# Side-chain substitutions in a minibinder against a carrier domain

The site on this target, a carrier domain-containing protein from a Planctomycetota bacterium, mixes exposed hydrophobic side chains with acidic and small polar ones. A binder must cover the nonpolar surface without leaving the neighbouring polar groups cut off from both water and hydrogen-bond partners.

Target sequence: MDVNDKDVREVFTEELGISEDQIVATLEYNTISEWDSIAHMRLIAALENKFDIMIDVDDVIEMSTFAIACDTVKKYVSEN

Starting sequence of the 90-residue minibinder: SLFRSIARYLRRNPDIEANKLSIVFGMVYYAGGKDAVDEFLERYGGIISIESVRALVRFIEENAGKPAFRNLVIIKPRIESHLERREAAQ

Here is the predicted structure of the unmutated complex.
Amino acid sequence: MDVNDKDVREVFTEELGISEDQIVATLEYNTISEWDSIAHMRLIAALENKFDIMIDVDDVIEMSTFAIACDTVKKYVSEN
Amino acid sequence: SLFRSIARYLRRNPDIEANKLSIVFGMVYYAGGKDAVDEFLERYGGIISIESVRALVRFIEENAGKPAFRNLVIIKPRIESHLERREAAQ
């Protein structure tokens, strides 16, 4: 399964309720009101469902930016 | 379990930075609310370096006016109580 940043960005738009142009590589947890601790957990669940992966706790804690989210999903999909 | 997985991470990362520690407490709060935060702090809070706990409290205080921090503000008194107990034991 190929992972495109566009696919991850779609999850971000759907779960956070923000526009695509807000989702820059450096977009960071806790810097916009839409991406808080509860939204973070919804975001993780949505990524797991879309890509059929199970993200380890370590990677959940480390997923602080959009760029990291993309790299993490790619890592897990390539390992499947 | 979630708590054991978090504890394992913290044993490898006892000096965790405040923003990542806020994700840890977000995960705990999401899983079981205020009661889960209390249980987690009692059973596993001691794994976190006291300096990292202090840094988290300051981080929440510095950002308390921001909407993204509303859940952290709710749980801050529990983190403070844990910190106070550890400081008293020094």
């Amino acid at each position: 399964m190929d992972v495109n940043d566009k696919d991850v960005r779609e999850v971000f738009t759907e779960e956070l309720g923000i526009s695509e142009d807000q989702i820059v590589a450096t977009l960071e947890y806790n810097t916009i009101s839409e991406w808080d601790s509860i939204a973070h957990m919804r975001l993780i669940a949505a990524l797991e469902n879309k890509f059929d992966i199970m993200i380890d706790v370590d990677d959940v804690i480390e997923m602080s930016t959009f760029a990291i989210a993309c790299d993490t999903v790619k890592k897990y999909v390539s390992e499947n | 379990s979630l708590f054991r997985s978090i504890a394992r991470y913290l044993r490898r990362n006892p000096d965790i930075e405040a923003n990542k520690l806020s994700i840890v407490f977000g995960m705990v709060y999401y899983a079981g609310g205020k009661d889960a935060v209390d249980e987690f702090l009692e059973r596993y809070g001691g794994i976190i370096s006291i300096e990292s706990v202090r840094a988290l409290v300051r981080f929440i205080e510095e950002n308390a006016g921001k909407p993204a921090f509303r859940n952290l503000v709710i749980i801050k008194p529990r983190i403070e109580s844990h910190l106070e107990r550890r400081e008293a034991a020094q």

All structures and binding outcomes described here are computed, not measured.

In the starting design, binder helix 2 lays I23, V24, M27 and Y30 across target Y29, I38, M41, V57, V60 and I61. Binder helix 1 meets target V57, D58, I61 and E62, while a binder loop and helix 5 reach target N30, S33, D36 and S37. Each trial modifies the running best and is compared with it.

## 1. K20N

K20N improves predicted binding. In binder helix 2, lysine lies against target E62 and forms a salt bridge with it, whereas asparagine hydrogen-bonds to the backbone of target I61. Binder N19 also gains hydrogen bonds to target N30 and the Y29 backbone. A short amide anchored to the main chain may be worth more than a flexible ion pair competing with water. K20N is carried forward.

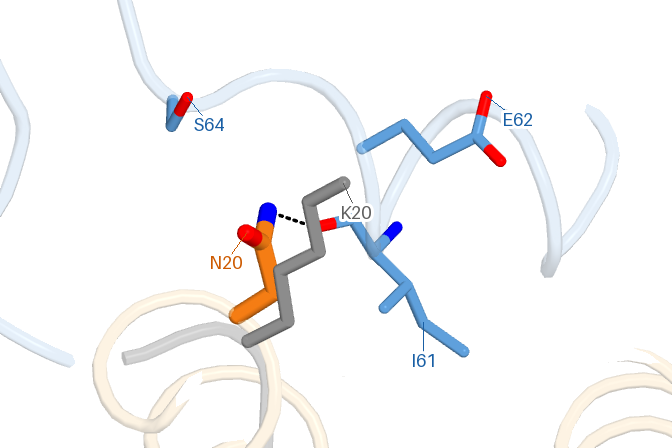
K20N with target I61, E62 and S64, showing the old side chain in gray, the new one in orange and target residues in blue. Only one of the repeated predictions is pictured each time, with dashes for its possible hydrogen bonds; the description keeps to bonds found in a majority of the models.

## 2. I23R

The I23R variant is predicted to bind far less tightly than the running best. In helix 2, arginine keeps isoleucine's contacts with target Y29, H40 and I61, reaches S64 and hydrogen-bonds to the I61 backbone. However, binder N19, N20 and S22 lose their respective hydrogen bonds to the target's Y29 backbone, I61 backbone and N30. Fitting a long, charged side chain into this largely nonpolar spot probably costs more than its new contacts return.

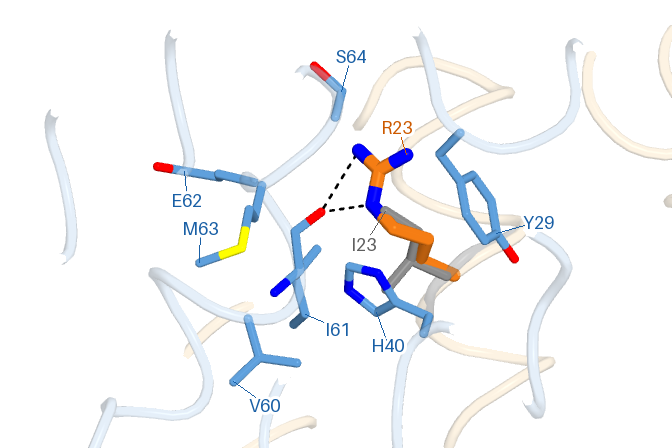
I23R with target Y29, H40, I61 and S64.

## 3. N19Q

For modelled binding to the target, N19Q is harmful. Glutamine at this helix 2 position retains the hydrogen bonds to target E28 and the Y29 backbone and adds packing against E28. Both it and binder S22, however, lack the earlier bonds to target N30. The extra methylene may put the amide out of register with this polar network.

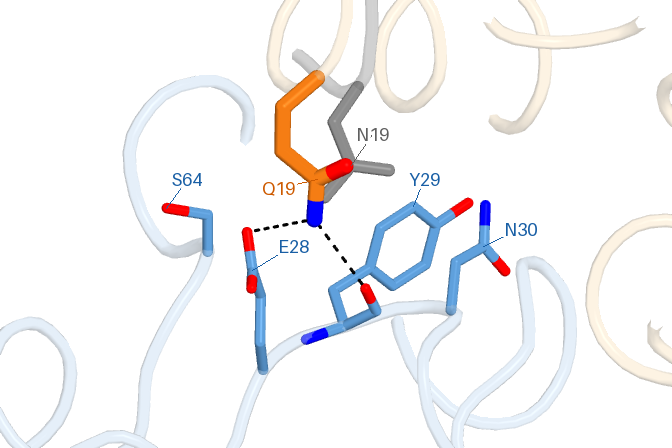
N19Q with target E28, Y29, N30 and S64.

## 4. L2F

L2F weakens predicted binding. Leucine, near the start of binder helix 1, only grazes target V57. Phenylalanine rests against it, but binder M27 loses its own contact with that valine. The ring appears to gain a peripheral contact at the expense of a more central one.

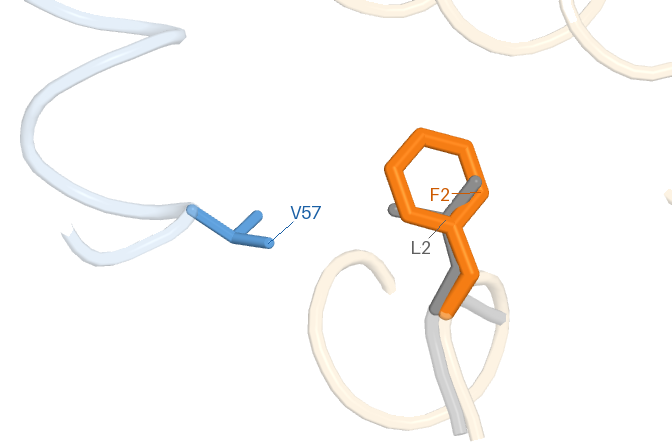
L2F beside target V57.

## 5. N19L and I23R

The variant with N19L and I23R is expected to bind much less tightly than the running best. Binder L19 replaces asparagine's hydrogen bonds with packing against target E28 and Y29. Binder R23 again bonds to the target I61 backbone while binder N20 and S22 lose their hydrogen bonds, although binder M27 gains contact with target I61. Because I23R alone causes a large predicted loss, it is the likelier cause here.

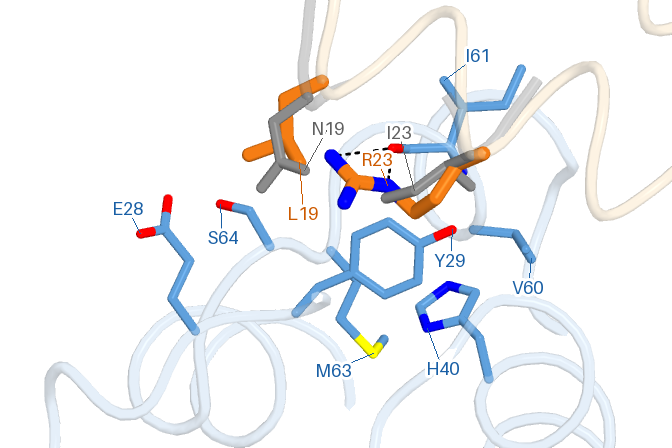
N19L and I23R with target E28, Y29, H40, I61 and S64.

## 6. N20S and I23R

For computed binding, N20S with I23R is very harmful. Binder S20 scarcely reaches target I61 and lacks asparagine's bond to its backbone. Binder R23 bonds there instead, and binder M27 gains contact with the same residue. Shortening the neighbouring side chain does not rescue arginine, which suggests that the problem goes beyond competition for one backbone site.

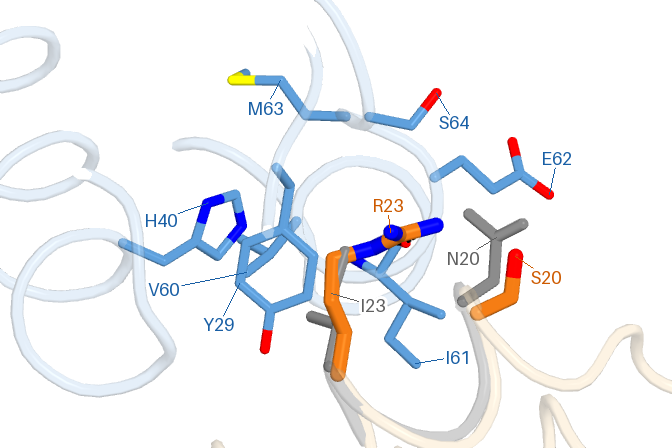
N20S and I23R with target Y29, H40, I61, E62 and S64.

## 7. N19L

N19L alone has essentially no effect on predicted binding. Hydrogen bonds to target E28, N30 and the Y29 backbone give way to packing against E28 and S64. Binder S22 also loses its bond to target N30, and binder M27 its contact with target V57. Nonpolar burial may roughly balance these losses, since exposed hydrogen bonds often yield little net energy. The running best still carries only K20N.

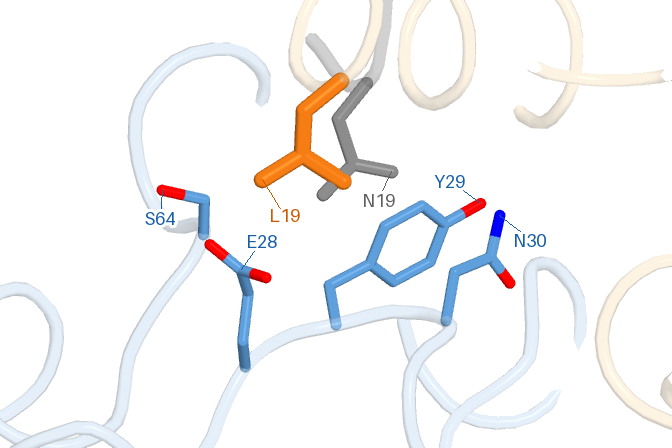
N19L with target E28, Y29, N30 and S64.

## 8. Y9S

The Y9S variant is predicted to bind less tightly than the running best. From binder helix 1, tyrosine spans target D58, I61 and E62 and hydrogen-bonds to E62. Serine offers only a hydrogen bond to target D58, which probably cannot replace the surface covered by the ring.

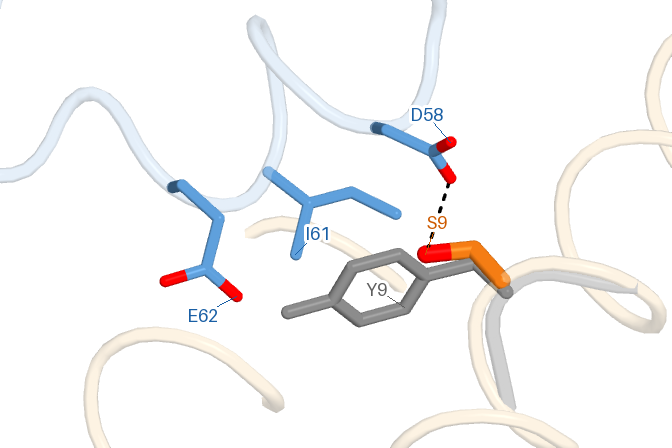
Y9S with target D58, I61 and E62.

## 9. Y9N and P67A

For modelled binding, Y9N with P67A is strongly detrimental. Binder N9 touches target D58 and I61 and hydrogen-bonds to D58, but no longer engages E62. In the binder loop, alanine only brushes target S33, where proline sat closely, and binder N19 loses its bond to target N30. Contact thins in separate regions, so the loss cannot be assigned to either substitution alone.

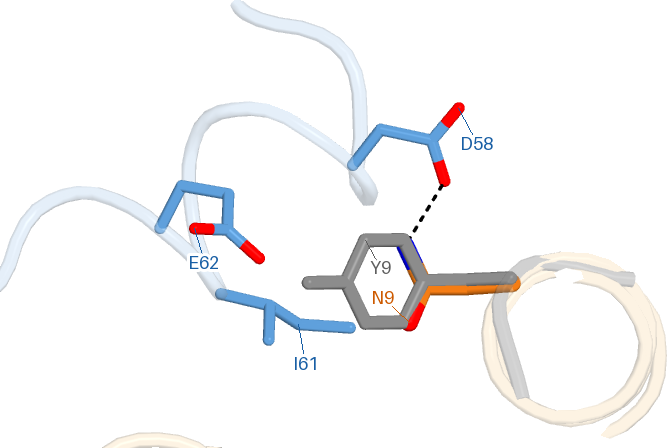
Y9N with target D58, I61 and E62.

## 10. L72D

L72D improves predicted binding. At this position in binder helix 5, leucine and aspartate both make only marginal contact with target N30, so the contacts do not explain the gain. A carboxylate may simply suit the polar edge of the site better than a hydrophobic side chain. L72D joins K20N in the running best.

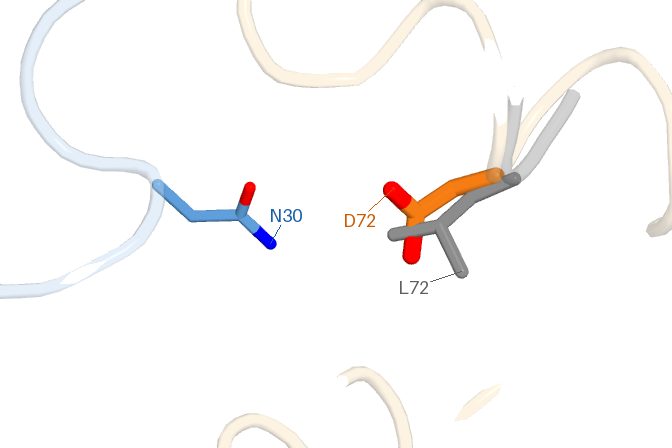
L72D beside target N30.

## 11. R12W and N19L

The variant with R12W and N19L is predicted to bind more tightly than the running best. In binder helix 1, arginine's salt bridge to target D58 disappears, and tryptophan finds no lasting contact with the target. Binder L19 trades hydrogen bonds to target E28 and the Y29 backbone for packing against E28, Y29 and S64, while binder S22 loses its bond to target N30.

Broader leucine packing could contribute, but N19L is neutral in the earlier background of trial 7 and R12W is not tested alone, so neither can take the credit. Both are carried forward.

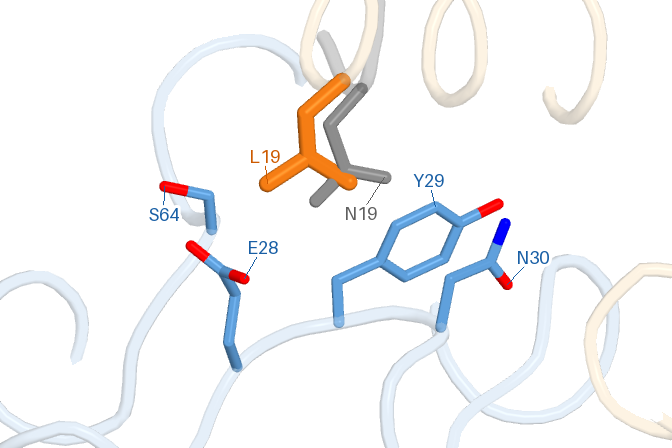
N19L with target E28, Y29, N30 and S64.

## 12. A68M

For computed binding, A68M is very harmful. Methionine in the binder loop touches target N30, as alanine does. Binder F59 gains contact with target N30, while binder I23 loses a contact it has with target S64 in the running best. The added bulk may shift how the binder sits, though these small changes do not fully explain so large a loss.

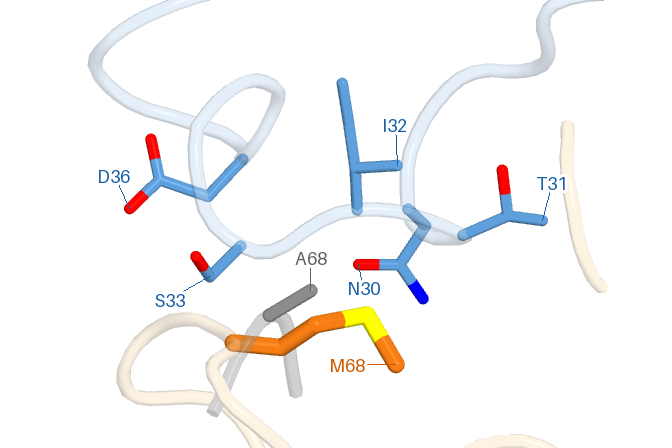
A68M with target N30, T31, I32, S33 and D36.

## 13. I16Y

I16Y greatly weakens predicted binding. Isoleucine, in the loop before binder helix 2, only skims target I61, and tyrosine makes no persistent target contact. Binder M27 gains contact with target M41 and I61, and binder F59 with target N30, while binder I23 loses target S64. The contacts offer no clear cause; isoleucine may help position the binder's own helices.

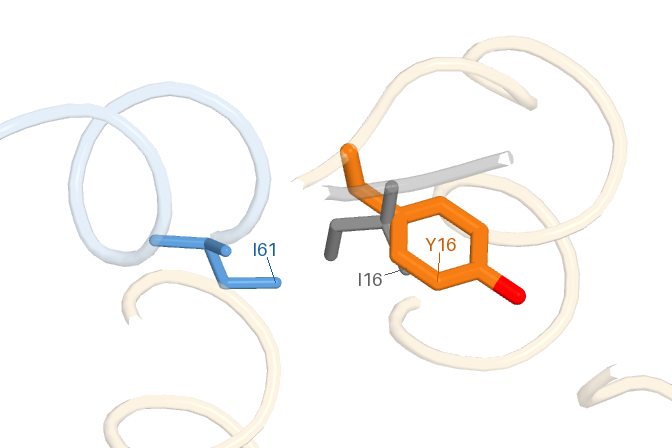
I16Y near target I61.

## 14. N20L

The N20L variant is expected to bind far less tightly than the running best. It cannot be placed reliably on the target, so its contacts are unknown. A leucine side chain cannot make asparagine's hydrogen bond to the target I61 backbone, and losing that anchor is a plausible explanation.

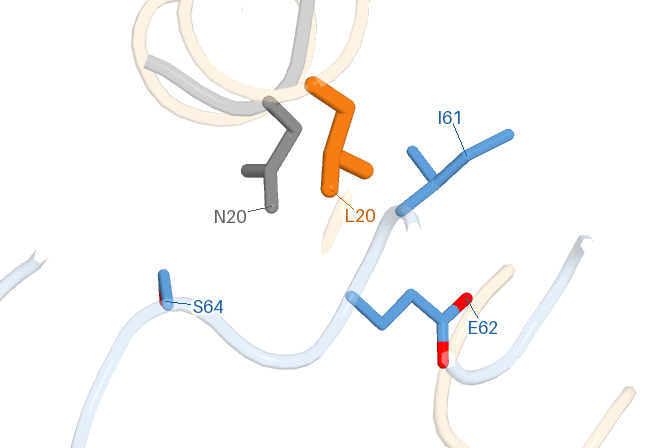
N20L laid onto the earlier design's pose, with target I61, E62 and S64.

## 15. S5P

For modelled binding, S5P is strongly detrimental. Proline keeps serine's contact with target V57, but farther away binder A68 loses contact with target N30 and binder N71 loses its hydrogen bond to target S37. Proline lacks a backbone amide hydrogen and may distort binder helix 1 enough to disturb the other end of the interface.

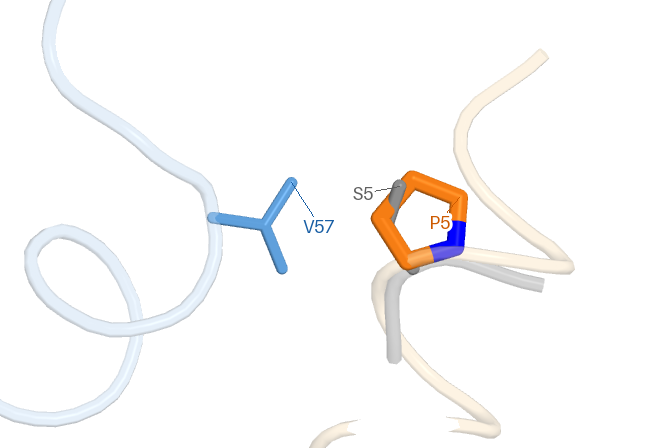
S5P beside target V57.

## 16. F3R and I23T

F3R with I23T greatly weakens predicted binding. Position 3 in binder helix 1 has no sustained target contact with either side chain. Binder T23 still meets target Y29 and I61 but loses S64, and binder N20 loses its backbone hydrogen bond. Binder M27 and A68 gain contact with target I61 and I32, respectively. The smaller, more polar threonine may fill its site poorly, or removing phenylalanine may unsettle the binder's fold; the trial does not separate the two.

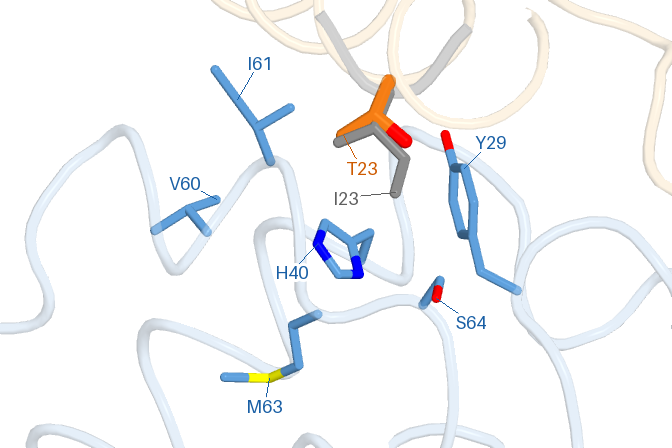
I23T with target Y29, H40, I61 and S64.

## Final design

The best design overall carries R12W, N19L, K20N and L72D. It is predicted to bind far better than the starting design, and its interface is modelled with confidence. In this complex, binder D72 hydrogen-bonds to target N30, a contact not seen when the substitution first enters.

Final sequence: SLFRSIARYLRWNPDIEALNLSIVFGMVYYAGGKDAVDEFLERYGGIISIESVRALVRFIEENAGKPAFRNDVIIKPRIESHLERREAAQ

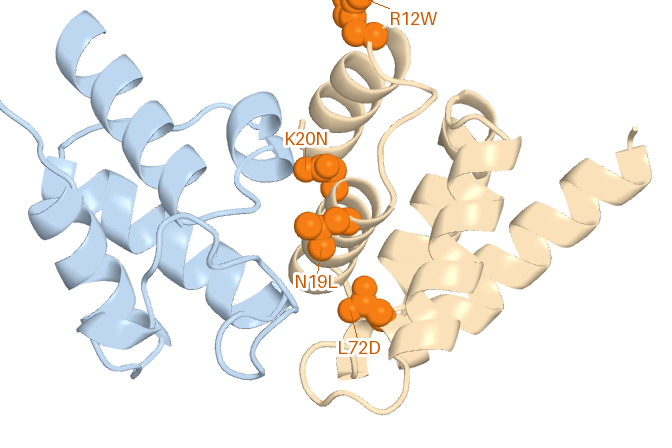
The final complex, with the target in pale blue, the binder in pale orange and side chains that differ from the start as orange spheres.

## What this target wants from a binder

The predictions favor hydrophobic coverage around target Y29 and I61, secured by a short polar anchor. On the binder, this means isoleucine at position 23, asparagine at 20 to bond with the target I61 backbone, and tyrosine at 9 to span target D58, I61 and E62. Binder V24, M27 and Y30 complete the nonpolar face, although no trial varies them.

At the edges, the predictions favor a small residue at binder position 68 and aspartate over leucine at 72. Position 19 accepts leucine or asparagine better than glutamine, and the salt bridge from position 12 is dispensable, at least when R12W accompanies N19L.

They disfavor arginine at binder position 23, leucine at 20, small polar residues at 9, proline at 5, and the aromatic replacements tried at 2 and 16. Added contacts are no guarantee of better predicted binding, particularly when existing ones from helix 2 are lost in exchange.